Scientist: Our target is a globin domain-containing protein from Tenebrionidae, the darkling beetles. Its sequence is: MGVLYSTYYYYTTRTDDPDPTTTLTSREVYLVQSSWAPMKRDLTANGVKLLLFLFEKFPEEQQHFPFRDIPFEELGASKKFHAHCSNVMYSVDSIIDSLGDAELLVNILQKIGRNHHRNYVKPISFWHVKETMLELFSTYMSQETIAAWDKSLQVAFGVVGAELDKKH

The starting design is a 66-residue minibinder: MLTQEEKVKKFLKLAEKHHPEFVKALKDDDDDEDLEDLLDEEMMRYFLDIQGIEVDNFDDFIASLD

Predicted starting complex, target first:
């Protein structure tokens, strides 16, 4: 009686309201996190794929990384590149895992923005990352899931971008 | 004043705690004796930046590590 009543009441009196800080709904967070979960099986390999595609689309982005002097054709064999891909993907994983906790998410994103300011990374670089991710995901994710990713990355990289602009 | 070898050793201990897969990627299955060449200050700073670890003075930060 109590369990069934509580479940009924939850679905009929509660809505999937957007979070007041992130604007994300619980369903949007679920779609992003559930579609991200297969990537975790080999984050480094998926990171290599992502960053190689990023540099193919936006060659100028390689200049922001410690492996700027490694020719693009040689990156796949570089230990430096693979380690960095692992590092980037763990950071993305931290963001995705935090989408349901607005306070934690904003803290993570602001630290990322502050840290990248030292390396002269511009907000446009994060928009290039977003475009690259969405293009890769569009080959196998549903339209609704892509829309959830688009919104989530818009919010996340908007926070990072705002942090980058504070110290110009 | 720490040597580059000492800085890399302290950094790797930190990196293993935070992100063991990063260290694994630097060490392939065969041999990894080039770590001091792979891990210059810029590479170490970039790791710390991505992990969200705020660092003011790099040498002081590394020296403070256990």
């Amino acid at each position: 009686m109590g369990v069934l009543y509580s479940t009924y009441y939850y679905y009929t009196t509660r809505t999937d309201d957007p979070d007041p800080t992130t604007t994300l709904t619980s369903r949007e967070v679920y779609l992003v996190q559930s579609s991200w979960a297969p990537m975790k099986r080999d984050l480094t390999a998926n990171g290599v794929k992502l960053l190689l595609f990023l540099f193919e689309k936006f060659p100028e982005e390689q200049q922001h990384f410690p492996f700027r002097d490694i020719p693009f054709e040689e990156l796949g064999a570089s230990k430096k590149f693979h380690a960095h891909c692992s590092n980037v993907m763990y950071s993305v994983d931290s963001i995705i895992d935090s989408l349901g906790d607005a306070e934690l998410l904003v803290n993570i994103l602001q630290k990322i923005g502050r840290n990248h300011h030292r390396n002269y990374v511009k907000p446009i670089s994060f928009w290039h990352v977003k475009e690259t991710m969405l293009e890769l995901f569009s080959t196998y994710m549903s339209q609704e899931t892509i829309a959830a990713w688009d919104k989530s990355l818009q919010v996340a990289f908007g926070v990072v971008g705002a942090e980058l602009d504070k110290k110009h | 004043m720490l040597t580059q070898e000492e800085k890399v050793k302290k950094f790797l201990k930190l990196a293993e705690k935070h992100h063991p897969e990063f260290v694994k990627a630097l060490k392939d299955d065969d041999d990894d004796e080039d770590l001091e060449d792979l891990l210059d200050e810029e590479m170490m700073r970039y790791f710390l930046d991505i992990q969200g670890i705020e660092v003011d003075n790099f040498d002081d930060f590394i020296a403070s590590l256990d």

Where does it sit?

Colleague: Mainly against two helical stretches of the target, Lys79 to Ser91 and Lys111 to Asn119, and a loop bearing Phe65, Pro66 and Arg68. All structures and outcomes here are computed, so experiments might disagree.

Scientist: The first trial makes the binder substitutions E21V, E42G and G52Q. What is predicted for target engagement?

Colleague: Probably weaker engagement, with no reliable pose. Glycine removes binder Glu42's salt bridge to target Arg68 and its packing against Pro66, and may destabilize the binder's third helix, though the other substitutions could contribute.

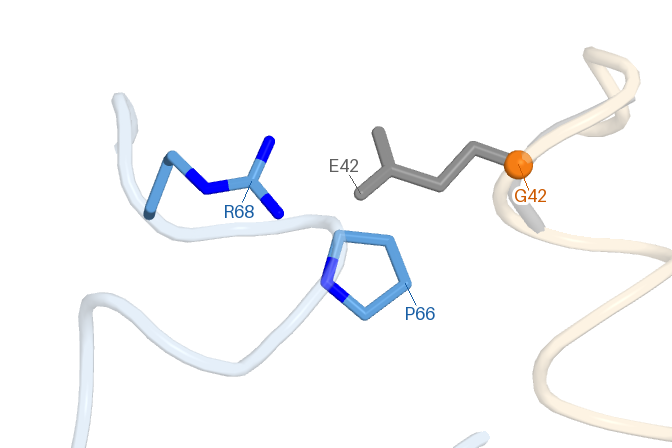
E42G, overlaid on the earlier pose near target Pro66 and Arg68, with the old side chain gray, the new residue orange and target residues blue. In every panel, a dashed line is a polar contact in that particular model; the text follows the consensus of the predictions, so the two can differ.

Scientist: True or false: F22W binds less tightly than the running best, still our starting design.

Colleague: True, as modelled. Binder Phe22 rests against target Ala83 and Asn87. The variant has no convincing placement, perhaps because tryptophan is too bulky there.

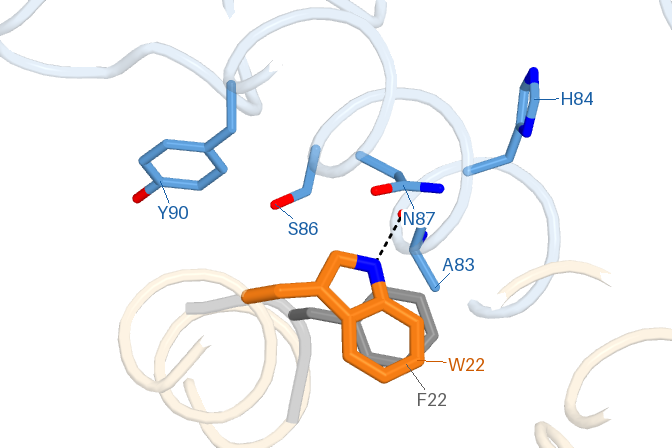
F22W beside target Ala83, Ser86 and Asn87.

Scientist: Is H19N with D28A worth pursuing?

Colleague: Yes, it is predicted to bind far better and becomes the running best. Binder Asn19 gives up histidine's packing on target Ser86, Asn87 and Tyr90 but still hydrogen-bonds to Ser86. Binder Ala28 gains a backbone hydrogen bond to target Lys79, which aspartate only grazes. Either substitution could be responsible.

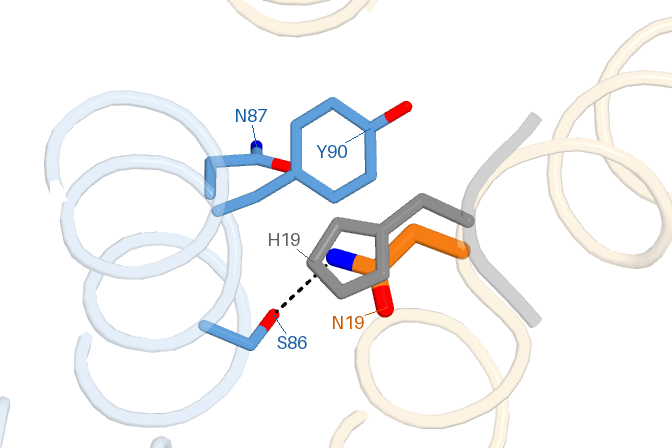
H19N beside target Ser86, Asn87 and Tyr90.

Scientist: With L38H and E42A, is binding tightened or loosened?

Colleague: Greatly loosened, by the look of the prediction, which finds no dependable pose. Binder Leu38's packing against target Lys79 may suffer, and alanine cannot replace the salt bridge to target Arg68.

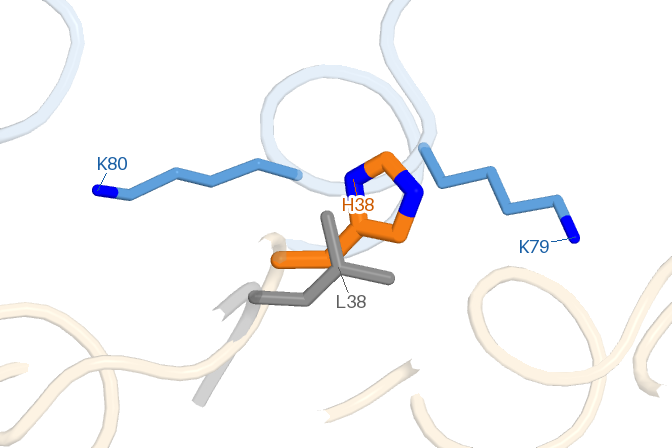
L38H near target Lys79 and Lys80.

Scientist: Predict the consequence of E33R, E42D and D49A.

Colleague: Much weaker engagement is expected, and the pose is uncertain. The original acids pair with target Lys79, Arg68 and Arg118, respectively. Reversing, shortening and removing them plausibly spoils the match to this positively charged surface.

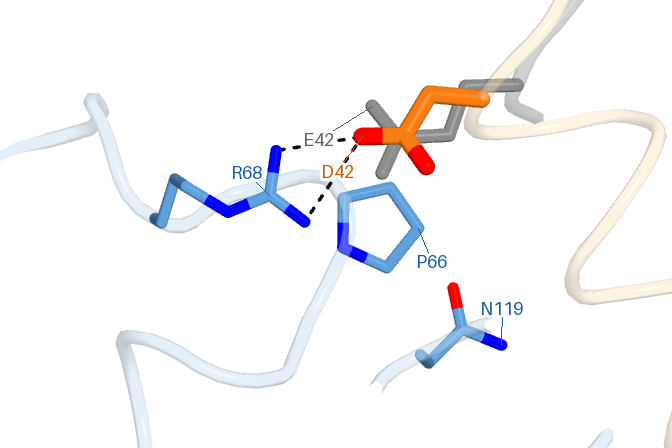
E42D near target Pro66 and Arg68.

Scientist: True or false: combining H18K, E21D and D37E weakens binding.

Colleague: False; predicted binding is tighter, and all three carry forward. The contacts don't explain it. Binder residue 18 still brushes target Tyr90, and residue 21 target Thr44 and Ser86, while residue 37 loses its faint contact with target Lys80.

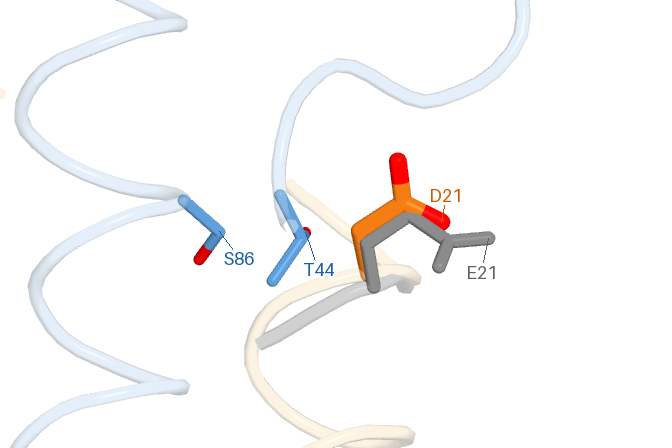
E21D near target Thr44 and Ser86.

Scientist: Is Y46S worth pursuing for binding?

Colleague: Yes, it is computed to bind better and becomes the running best. Serine gives up tyrosine's contacts with target His64 and Phe65, keeps Pro66, and hydrogen-bonds to His84 instead of packing against it. Binder Pro20 and Asp21 also engage target Tyr90, so the smaller side chain may let the binder settle better.

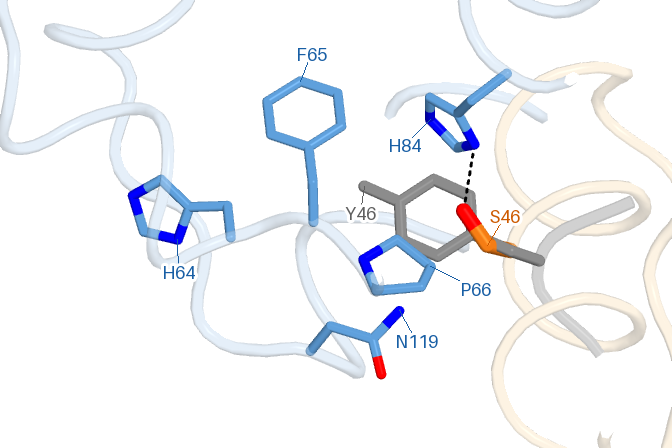
Y46S among target His64, Phe65, Pro66 and His84.

Scientist: Does D49Y tighten or loosen binding?

Colleague: It loosens it greatly, in the model. Tyrosine keeps the contacts with target Asn115 and reaches His116, but loses aspartate's hydrogen bond to Asn119. Binder Pro20 and Asp21 also leave target Tyr90. A small acid seems better suited to this polar patch.

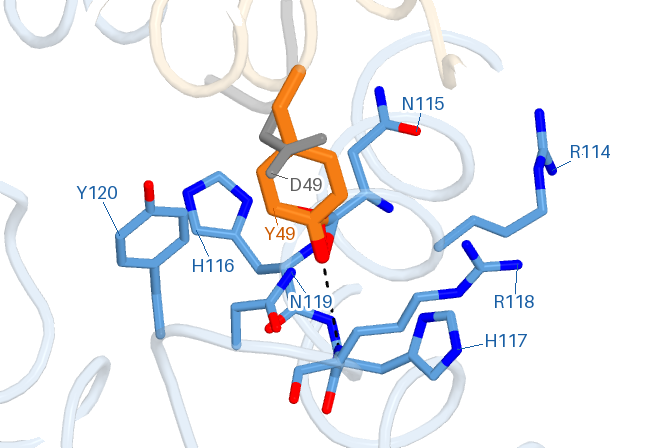
D49Y beside target Asn115, His116 and Asn119.

Scientist: What do E42Q, S46N and I53R do to engagement?

Colleague: The prediction is much weaker engagement. Binder Asn46 and Arg53 preserve their predecessors' contacts, but neutral Gln42 loses the salt bridge and hardly reaches target Pro66 or Arg68. That is a plausible cause, though packing on target Tyr90 and Lys111 also diminishes.

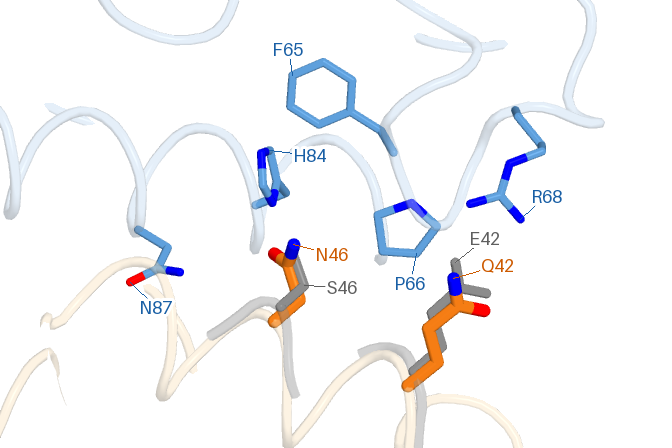
S46N and E42Q near target Pro66, Arg68 and His84.

Scientist: True or false: the D29T, E42K and V55M variant binds less tightly than the running best.

Colleague: True, far less tightly by prediction. Binder Lys42 puts a positive charge beside target Arg68, probably turning attraction into repulsion. Neither Thr29 nor Met55 of the binder makes lasting target contact.

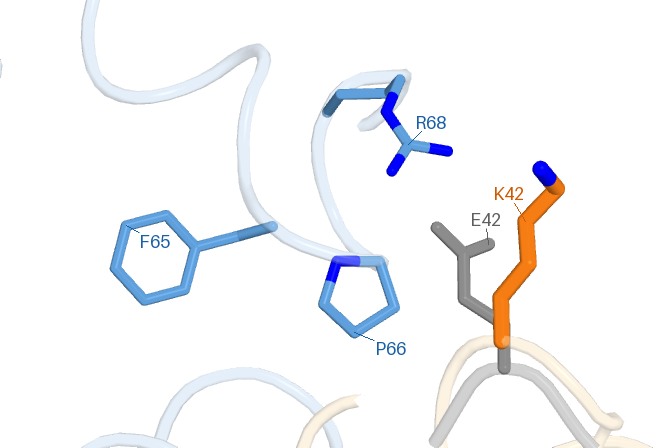
E42K near target Phe65, Pro66 and Arg68.

Scientist: Is F22W worth pursuing alongside L48F?

Colleague: No, modelled binding is worse. Binder Trp22 retains phenylalanine's contacts and adds a hydrogen bond to target Ala83's backbone, while binder residue 48 keeps its backbone bond to target Asn115. Elsewhere, binder Leu38 and Asp40 lose hold of target Lys79 and Lys80, which may outweigh the gain.

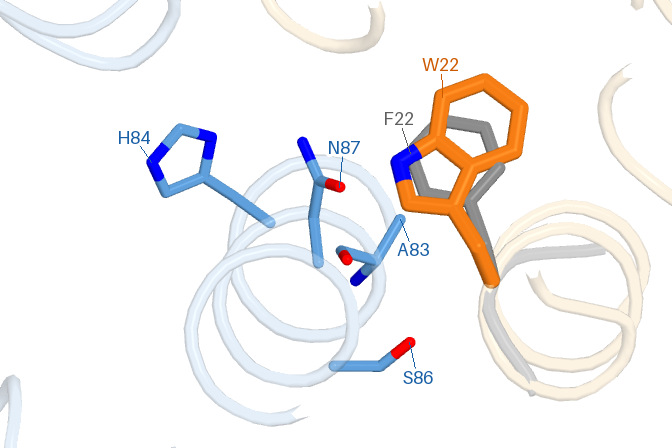
F22W beside target Ala83, His84, Ser86 and Asn87.

Scientist: With D21E, L38I and I50Y, is binding tightened or loosened?

Colleague: Seemingly neither, as computed, so the running best stands. Binder Tyr50 extends its packing to target Ser91 and His116, and binder Ile38 to target Lys80. However, binder Glu21 leaves target Tyr90 and approaches the target's like-charged Asp42. Gains and losses may cancel.

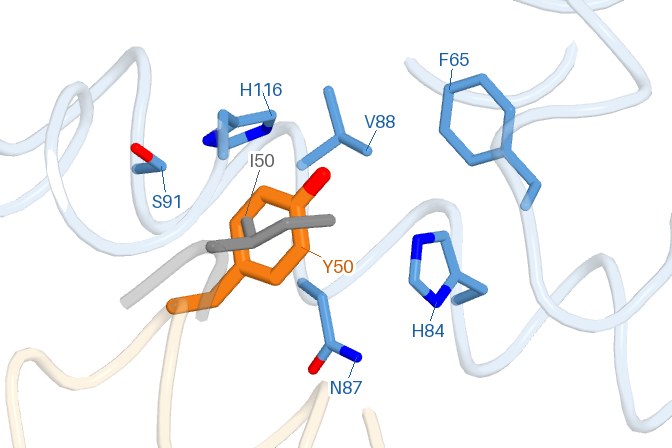
I50Y among target His84, Asn87, Val88, Ser91 and His116.

Scientist: Predict the consequence of F22T with E54Y.

Colleague: Expect much weaker engagement. Binder Thr22 lacks phenylalanine's packing against target Asn87. Binder Tyr54 leans on target Arg118, abandoning glutamate's contact with Lys111 and salt bridge to Arg114. Either substitution could matter.

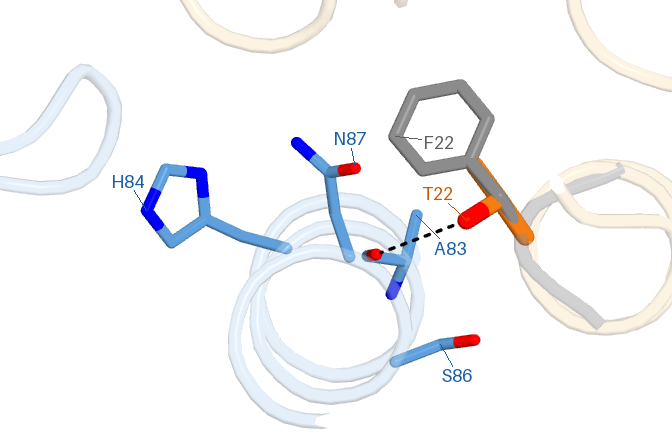
F22T beside target Ala83, Ser86 and Asn87.

Scientist: True or false: G52Y binds less tightly than the running best.

Colleague: False; predicted binding is roughly equal, and it isn't kept. Where glycine merely skims the surface, tyrosine lies against target Ser94, Ile108, Lys111 and Ile112. The contacts don't reveal why this brings no benefit.

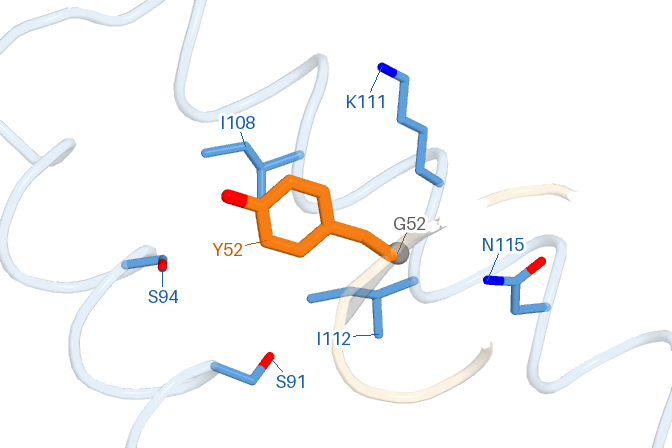
G52Y near target Ser94, Ile108, Lys111 and Ile112.

Scientist: Is N19Y with M43R worth pursuing?

Colleague: No, it is predicted to bind far worse, without a trustworthy pose. Tyrosine may disrupt binder Asn19's hydrogen bonds to target Ser86. Binder Met43 sits against target Pro66 and Lys80, where arginine could be repelled by the lysine.

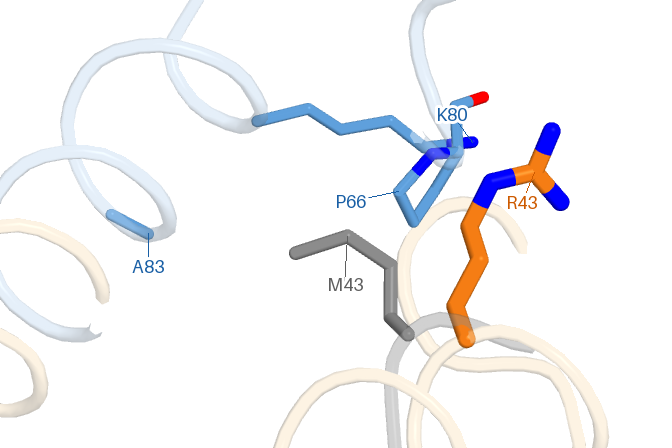
M43R, overlaid on the earlier pose near target Pro66, Lys80 and Ala83.

Scientist: Does I50H tighten or loosen binding?

Colleague: It loosens it, judging by the model. Histidine keeps isoleucine's contacts with target Asn87, Val88 and Ser91 but loses His84, and binder Gln51 and Ile53 each lose a hydrogen bond. A polar imidazole may fill this spot less well.

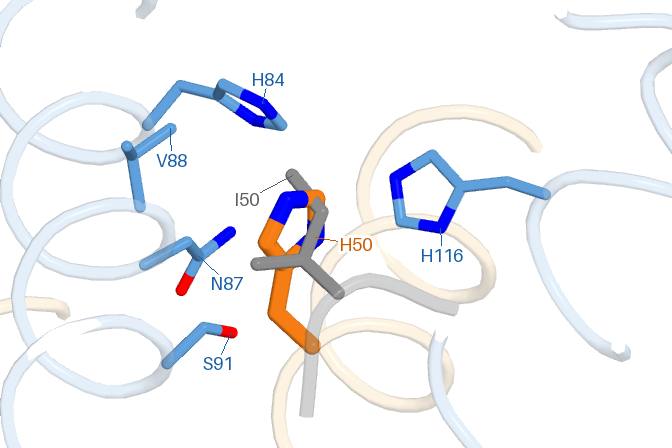
I50H among target His84, Asn87, Val88 and Ser91.

Scientist: What do D29I and D31E mean for engagement?

Colleague: Much weaker engagement is predicted. Binder Ile29 gains packing on target Thr44, Lys79, His82 and Ala83, but binder Glu31 loses aspartate's salt bridge to that lysine. The pose shifts and binder Asn19 leaves target Ser86 and Tyr90, suggesting that the new contacts displace more useful ones.

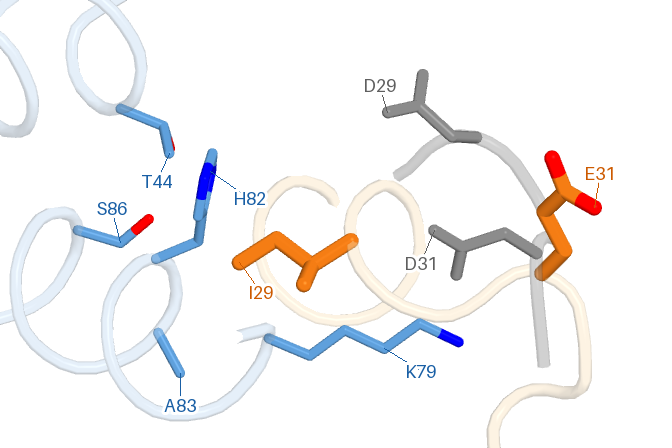
D29I and D31E near target Thr44, Lys79, His82 and Ala83, with the old binder overlaid on the new pose.

Scientist: Which design is best overall?

Colleague: The one carrying H18K, H19N, E21D, D28A, D37E and Y46S, predicted to bind far better than the start, with a confidently modelled interface: MLTQEEKVKKFLKLAEKKNPDFVKALKADDDDEDLEELLDEEMMRSFLDIQGIEVDNFDDFIASLD

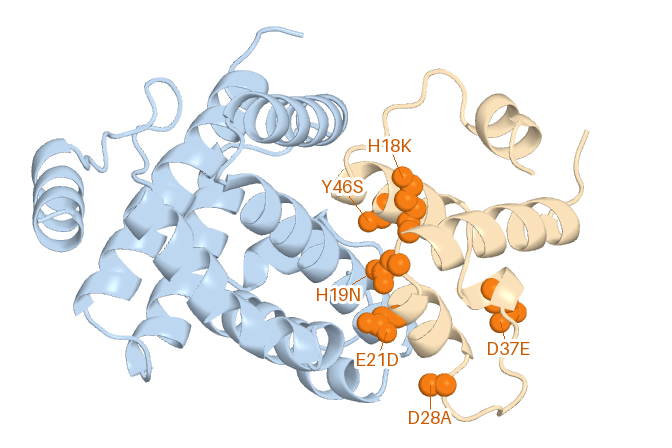
The final complex, with the target pale blue, the binder pale orange and side chains that differ from the start as orange spheres.

Scientist: So what does this target want from a binder?

Colleague: The predictions favor a nonpolar center ringed by acids. Binder Phe22, Ala25, Leu26, Phe47 and Ile50 cover the target helix from His82 to Val88, with binder Met43 alongside. Binder Asp31, Asp40, Glu42 and Glu54 pair with target Lys79, Lys80, Arg68 and Arg114, respectively. Compact polar side chains at binder positions 19, 21, 46 and 49 hydrogen-bond to target Ser86, Tyr90, His84 and Asn119.

On the binder, the predictions argue against tryptophan at 22, tyrosine at 46 or 49, and histidine at 50, each tested alone. They also favor keeping Glu42: every variant replacing it fares worse, though always with other substitutions present. Extra packing alone is no assurance of better predicted binding, especially when it costs existing hydrogen bonds or salt bridges.